The target is a nuclear transport factor 2 family protein from Nocardia terpenica.

Target sequence: MNTPLESPFTATLDIKDLLEDYFDVLYFHDLTLFDHVFHPAAVVYTVQDGVVAMRSADEYRQVLQSRRSPSSVRADRDDVILSIELLSPESATARTRVCLFGVFVEEYLTVLLTGGRWTVMTKLYHPCRGVYDPKFAATG

Starting binder sequence: MRRRRSREEEERERRREELIEFMRYMVNIMKEEVEENPGGDPELVENLEELEELLERAEAGEDVEEAFDRVFDIYADYFIS

Folding the sequences together gives this model.
Amino acid sequence: MNTPLESPFTATLDIKDLLEDYFDVLYFHDLTLFDHVFHPAAVVYTVQDGVVAMRSADEYRQVLQSRRSPSSVRADRDDVILSIELLSPESATARTRVCLFGVFVEEYLTVLLTGGRWTVMTKLYHPCRGVYDPKFAATG
Amino acid sequence: MRRRRSREEEERERRREELIEFMRYMVNIMKEEVEENPGGDPELVENLEELEELLERAEAGEDVEEAFDRVFDIYADYFIS
């Protein structure tokens, strides 16, 4: 009898739970939840036209604190986990897509298990120019 | 010389309409931010005036792609990270 004690299956479920909380941080700007989702040493970065923008976890927390959340303007929400790939029992990558203020954002996240908890260590993001607001997206 | 059929023209027109509607959405979100925080970001107020002019010109038939790029860059810088 195979039980849920098999490590890769359990890790994937725990990472999925982390990512759902991560999506809630982005949508609500829930700073208490942020502190559970992001590792203190986390880094958030992107590049545009060859120029790197990079924020520490503390800097990113301040950005979320200073801005209205997507929830405050009732922005459309469309959170998708595209993949979770384990590197080890304690490390993984995730590819996600979210909708923030009508802009689709594709992301690569690295997540680590430390102290019995999965947290986001890096976030690389790309705002998809002219792709979709869910309101204007063709459904087919 | 043969002109490409209406399909390509229809796709270009559809794309243009999508970009204009997205620009309207972005400008509206920025308007709401200014209304919610009237003493917040004075640079956003100046940017909003520019964005409204770009949208108006695009609606009047001017090149939408360049206007959209400018609106999107300002909007993403303020809201997306």
């Amino acid at each position: 009898m195979n039980t849920p004690l098999e490590s890769p299956f359990t890790a994937t479920l725990d990472i999925k739970d982390l990512l759902e909380d991560y999506f809630d941080v982005l949508y609500f700007h829930d700073l208490t939840l942020f502190d559970h989702v992001f590792h203190p040493a986390a880094v958030v970065y992107t590049v545009q036209d060859g120029v790197v923008a990079m924020r520490s976890a503390d800097e990113y927390r301040q950005v979320l604190q200073s801005r209205r959340s997507p929830s405050s303007v009732r922005a459309d929400r469309d959170d998708v986990i595209l993949s979770i790939e384990l590197l080890s029992p304690e490390s993984a990558t995730a590819r996600t897509r979210v909708c923030l203020f009508g802009v689709f954002v594709e992301e690569y996240l690295t997540v680590l298990l430390t102290g019995g908890r999965w947290t986001v260590m890096t976030k690389l993001y790309h705002p998809c120019r002219g792709v979709y607001d869910p309101k204007f997206a063709a459904t087919g | 010389m043969r002109r490409r059929r209406s399909r390509e023209e229809e796709e270009r027109e559809r794309r243009r309409e999508e970009l204009i509607e997205f620009m309207r959405y972005m400008v509206n979100i920025m308007k709401e931010e200014v209304e919610e925080n009237p003493g917040g970001d004075p640079e956003l107020v100046e940017n909003l005036e520019e964005l409204e002019e770009l949208l108006e010109r695009a609606e009047a038939g001017e090149d939408v792609e360049e206007a959209f790029d400018r609106v999107f860059d300002i909007y993403a810088d303020y809201f997306i990270s």

All structures and binding outcomes here are computed predictions, and none has been measured.

## Trial 1

In the binder's third helix, Asp69 forms a salt bridge with target Arg129, and Phe72 rests on target Val103, Pro127 and Arg129. How does predicted affinity respond to Asp69 to His with Phe72 to Val?

It falls, and the binder cannot be placed reliably. Losing either the charge or the large ring could be responsible.

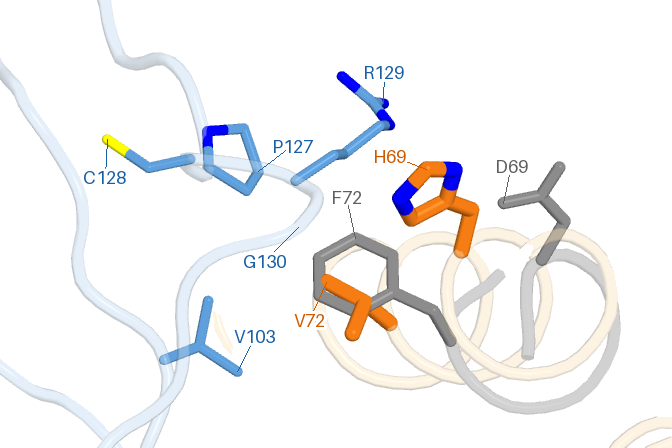
Asp69 to His and Phe72 to Val near Val103, Pro127 and Arg129, with old side chains gray, new ones orange and target residues blue. The close-ups each come from a single predicted structure, whose polar contacts are dashed; a bond that most other predictions lack is treated as absent in the text.

## Trial 2

Binder Ala76, in the same helix, makes no lasting target contact. Is Ala76 to Phe tolerated?

Yes, and predicted affinity even improves, making this the baseline. The ring lies against target Val103, Tyr125 and Pro127, probably covering a hydrophobic surface that alanine cannot reach.

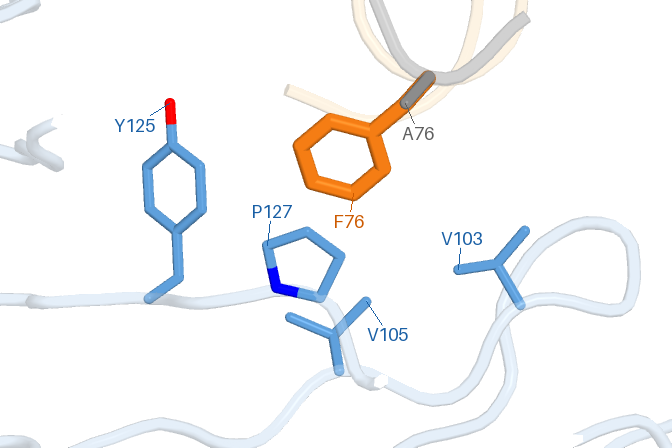
Ala76 to Phe with target Val103, Val105, Tyr125 and Pro127.

## Trial 3

In the binder's first helix, Glu32 grazes target Arg68 and Glu33 forms a salt bridge with it. Would Glu32 to Arg with Glu33 to Asp make predicted binding worse or better?

Far worse. Asp33 keeps the bridge, but Arg32 brings positive charge close to Arg68. Repulsion is plausible, though the shorter acid may contribute.

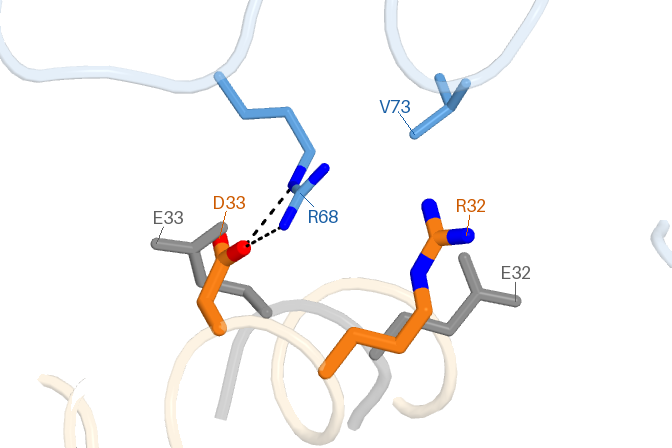
Glu32 to Arg and Glu33 to Asp with target Arg68 and Val73.

## Trial 4

Binder Asp69 pairs with target Arg129. What does Asp69 to Arg alone do to predicted affinity?

It falls. Arg69 finds a salt bridge to target Asp49, which apparently cannot make up for losing the acid beside Arg129.

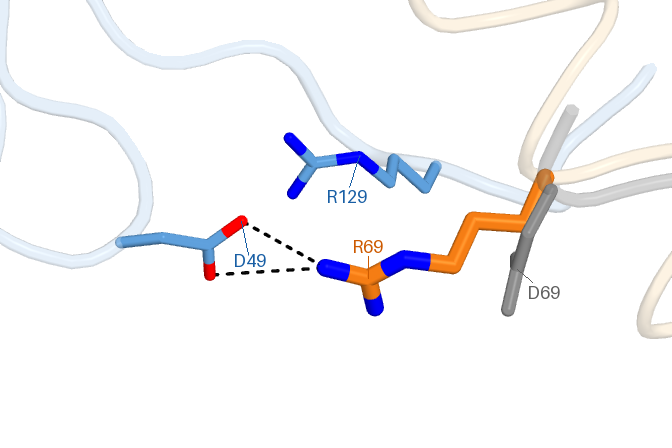
Asp69 to Arg with target Asp49 and Arg129.

## Trial 5

Binder Ile29, in the first helix, only brushes target Phe101. Is Ile29 to Val tolerated?

Yes, with predicted affinity about unchanged, so the baseline stays. Val29 settles against Phe101, perhaps offsetting its smaller hydrophobic surface.

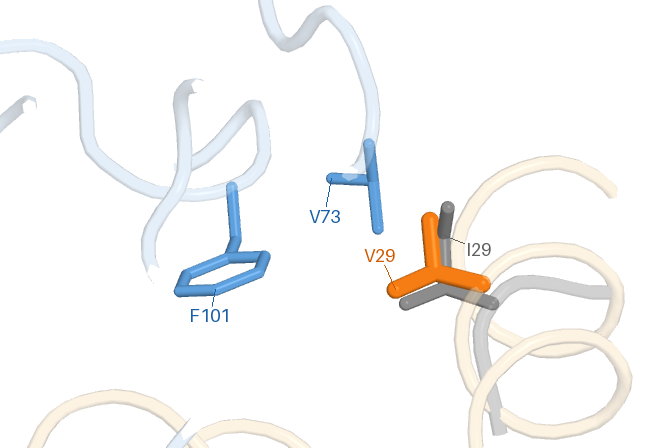
Ile29 to Val with target Val73 and Phe101.

## Trial 6

Binder Ile29 and Glu32 lightly touch target Phe101 and Arg68, respectively. Would Ile29 to Leu with Glu32 to Ile weaken or strengthen predicted binding?

It strengthens, and both join the baseline. Leu29 packs against Phe101, while Ile32 has no consistent target contact. Leucine's shape may fit better, but neither substitution can be credited separately.

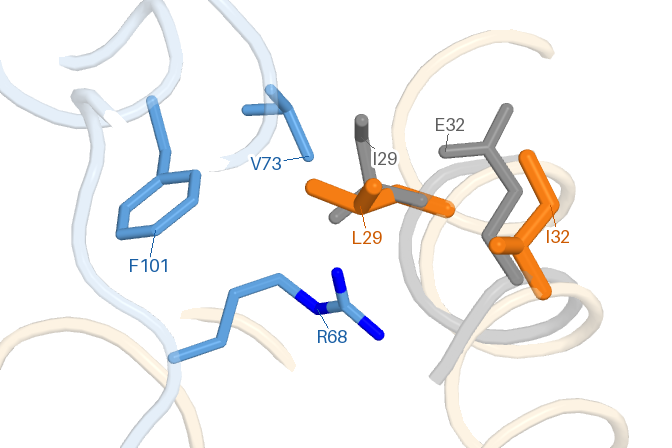
Ile29 to Leu and Glu32 to Ile with target Arg68, Val73 and Phe101.

## Trial 7

Binder Glu18, in the first helix, leans on target Tyr132, and Phe72 covers target Val103, Pro127 and Arg129. How does predicted affinity change with Glu18 to Leu and Phe72 to Ala?

It falls sharply. Leu18 only skims target Tyr132 to Pro134, Ala72 hardly reaches Arg129, and binder Asp69 loses its salt bridge. Removing the ring likely leaves a gap, though both substitutions reduce contact.

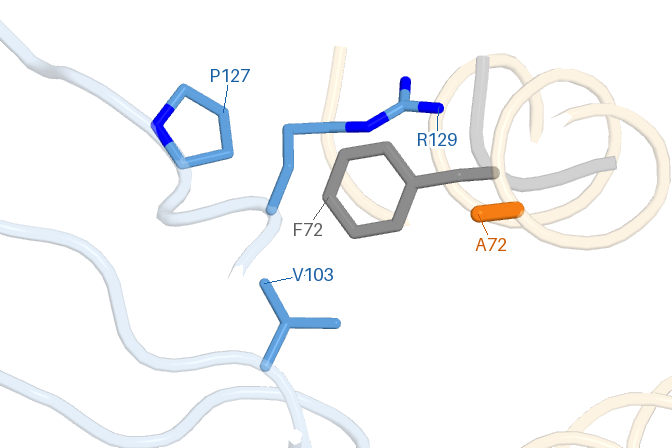
Phe72 to Ala with target Val103, Pro127 and Arg129.

## Trial 8

Binder Glu33 pairs with target Arg68. Near the binder's end, Ile80 nestles against target Leu100, Phe101 and Val103, its backbone hydrogen-bonding to target Arg67. Are Glu33 to Gln and Ile80 to Trp tolerated together?

No, predicted affinity drops steeply, and no dependable binding arrangement emerges. Glutamine lacks the charge for a salt bridge, and tryptophan may be too bulky.

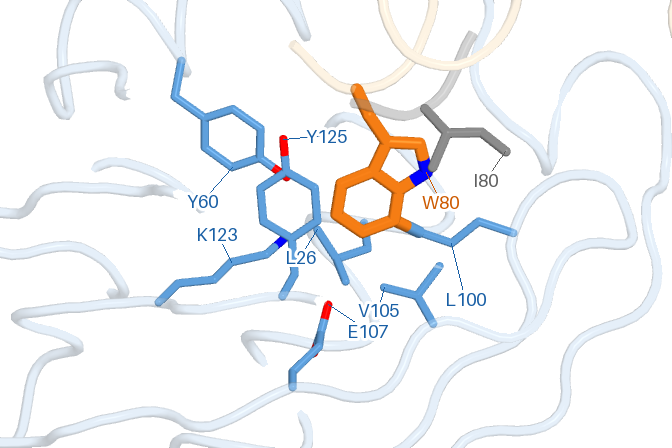
Ile80 to Trp with target residues including Tyr60, Leu100, Val105 and Tyr125.

## Trial 9

Binder Glu36, in the first helix, also forms a salt bridge with target Arg68. Would Glu36 to Lys make predicted binding worse or better?

Worse. Lys36 puts a positive charge beside Arg68, probably turning attraction into repulsion.

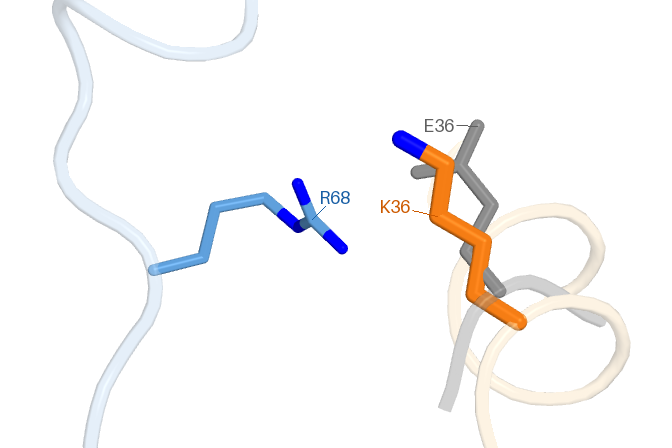
Glu36 to Lys with target Arg68.

## Trial 10

Binder Leu19, in the first helix, contacts target Gly130, while Asp69 holds target Arg129 by a salt bridge and a backbone hydrogen bond. What happens to predicted affinity with Leu19 to Ala and Asp69 to Phe?

It falls. Ala19 just brushes target Val131, and Phe69 lies against Arg129 without either bond. Packing seems a poor replacement for charge pairing, though the smaller Ala19 may also cost something.

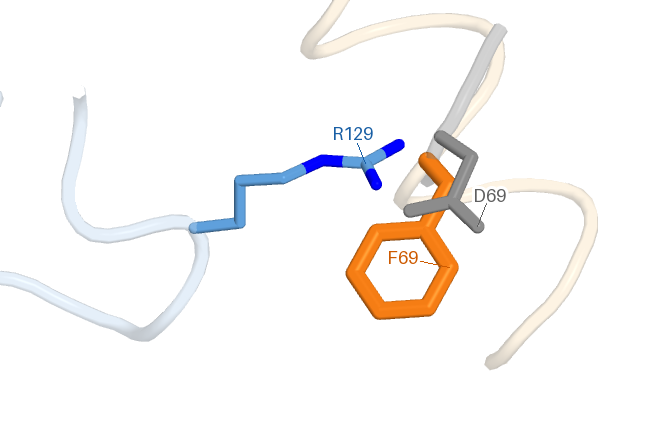
Asp69 to Phe with target Arg129.

## Trial 11

Binder Glu33 pairs with target Arg68, and binder Phe68, in the third helix, sits against target Gly130. Is Glu33 to Asn with Phe68 to Met tolerated?

No, predicted affinity is much lower, and the binder's placement becomes uncertain. Neutralizing position 33 is again a suspect, but the lost ring could matter too.

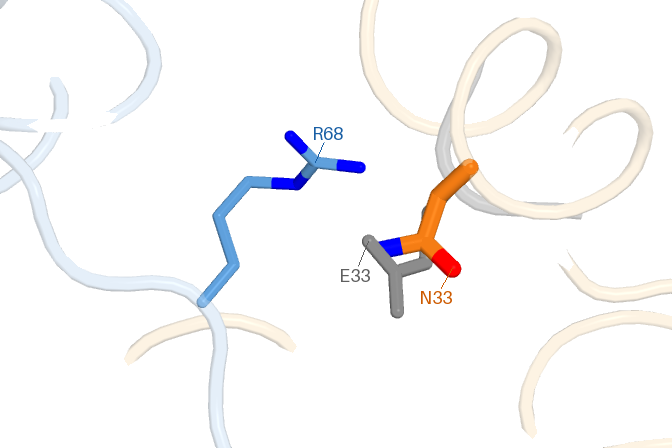
Glu33 to Asn with target Arg68, the variant overlaid on the earlier design's pose.

## Trial 12

Binder Leu19 and Phe68 both touch target Gly130, and Glu36 pairs with target Arg68. Would Leu19 to Ala, Glu36 to Val and Phe68 to Ala together help or hurt predicted binding?

They hurt it greatly, leaving no convincing model of the complex. Removing both hydrophobic bulk and a charge may weaken separate anchors at once.

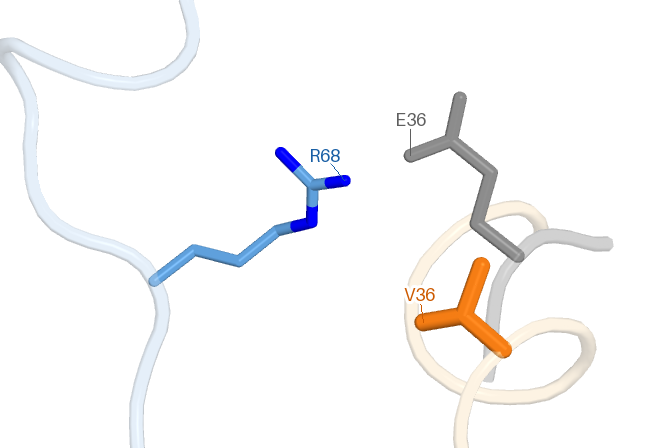
Glu36 to Val with target Arg68.

## Trial 13

Binder Tyr25, in the first helix, rests on target Phe136, and Glu36 pairs with target Arg68. How does predicted affinity respond to Tyr25 to Arg with Glu36 to Asp?

It rises, and both enter the baseline. Arg25 still contacts Phe136 and adds hydrogen bonds to the target backbone at Pro134 and Phe136, while Asp36 preserves the salt bridge. Arginine's long reach and donor groups plausibly suit this loop, although its effect is not isolated.

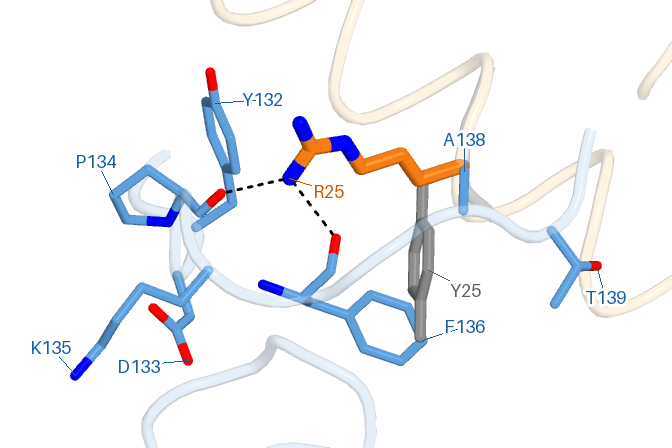
Tyr25 to Arg with target residues including Pro134, Phe136 and Ala138.

## Trial 14

Binder Glu18 grazes target Tyr132, Gly40 lies in a loop without stable target contact, and the backbone of Tyr78, in the third helix, hydrogen-bonds to target Arg67. Are Glu18 to Leu, Gly40 to Thr and Tyr78 to Val tolerated together?

No, predicted affinity falls a long way. Val78 keeps the backbone bond, and neither Leu18 nor Thr40 engages the target. These small contact changes do not explain the loss.

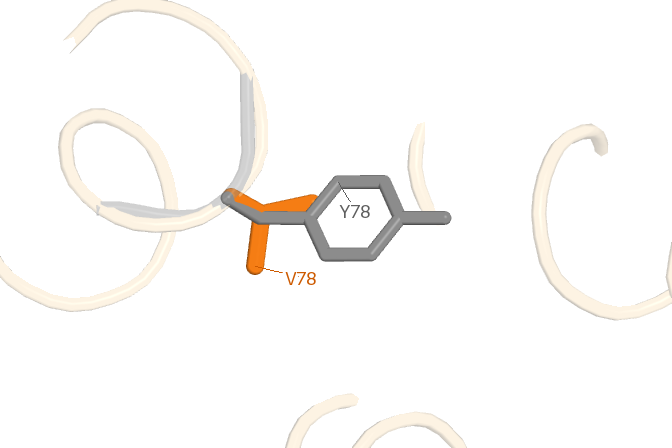
Tyr78 to Val, with no target residue near enough to draw.

## Trial 15

Binder Met1 has no regular target contact, Phe72 covers target Val103, Pro127 and Arg129, and neighboring helix residue Asp77 makes a backbone hydrogen bond to target Arg67. Would Met1 to His, Phe72 to Ala and Asp77 to Glu make predicted binding worse or better?

Much worse. His1 stays uninvolved, Ala72 scarcely meets Arg129, and Glu77 only brushes target Arg55 and Arg67. Binder Ile80 also loses its bond to Arg67. The missing ring is again a likely cause, though not the only candidate.

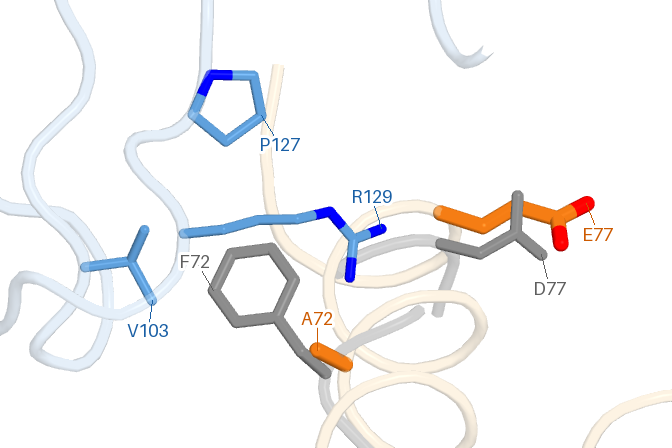
Phe72 to Ala and Asp77 to Glu, with target Val103, Pro127 and Arg129.

## Trial 16

Binder Val45, in the second helix, makes no sustained target contact, Phe68 touches target Gly130, and terminal Ser81 forms backbone hydrogen bonds with target Arg55 and Arg67. What do Val45 to Leu, Phe68 to His and Ser81 to Lys do to predicted affinity?

It rises, and all three are kept. Leu45 remains uninvolved, and Lys81 retains the backbone bonds. His68 both packs against target Tyr132 and hydrogen-bonds to it, while binder Phe22 and Met26 gain contacts along that loop. A polar ring may suit this spot, but the credit cannot be divided.

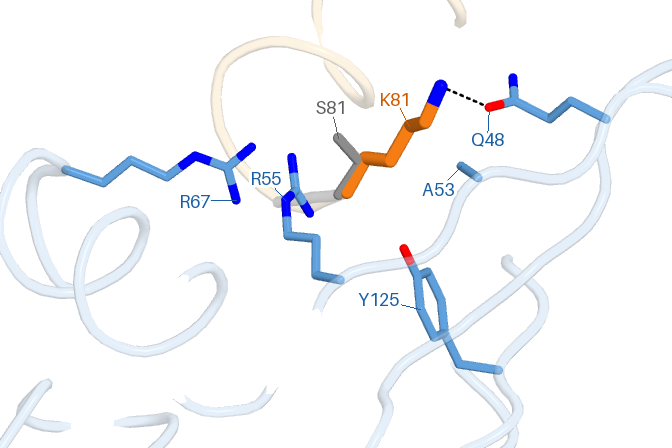
Ser81 to Lys with target residues including Arg55, Arg67 and Tyr125.

## What the target wants

The design from trial 16 is the best overall, with far better predicted binding than the start and a confidently modelled interface.

Final binder sequence: MRRRRSREEEERERRREELIEFMRRMVNLMKIEVEDNPGGDPELLENLEELEELLERAEAGEDVEEAHDRVFDIYFDYFIK

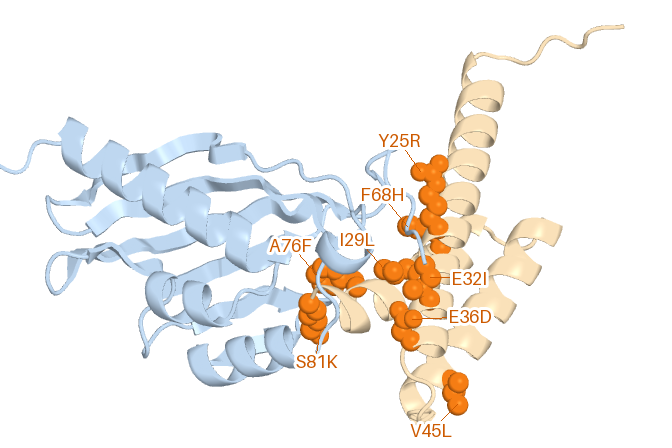
The final complex, with target pale blue, binder pale orange and side chains that differ from the start as orange spheres.

The predictions favor a hydrophobic center on the binder: aromatic rings at 72 and 76, supported by Leu29, Tyr75, Phe79 and Ile80, covering the target surface around Phe101, Val103, Tyr125 and Pro127. Phe76 is the one gain traced to a single substitution.

Around that center, they favor acids at binder positions 33 and 36 facing target Arg68, and at 69 and 73 facing target Arg129. Arg25 and His68, each introduced alongside other substitutions, supply hydrogen bonds to the target loop from Tyr132 to Phe136. The binder's last residues hold target Arg55 and Arg67 through backbone bonds.

The clearest thing to avoid is positive charge at binder position 36 or 69. Designs with arginine at 32, a neutral residue at 33, a smaller one at 19 or 72, or tryptophan at 80 also have weaker predicted binding, though those changes appear only in combination with others.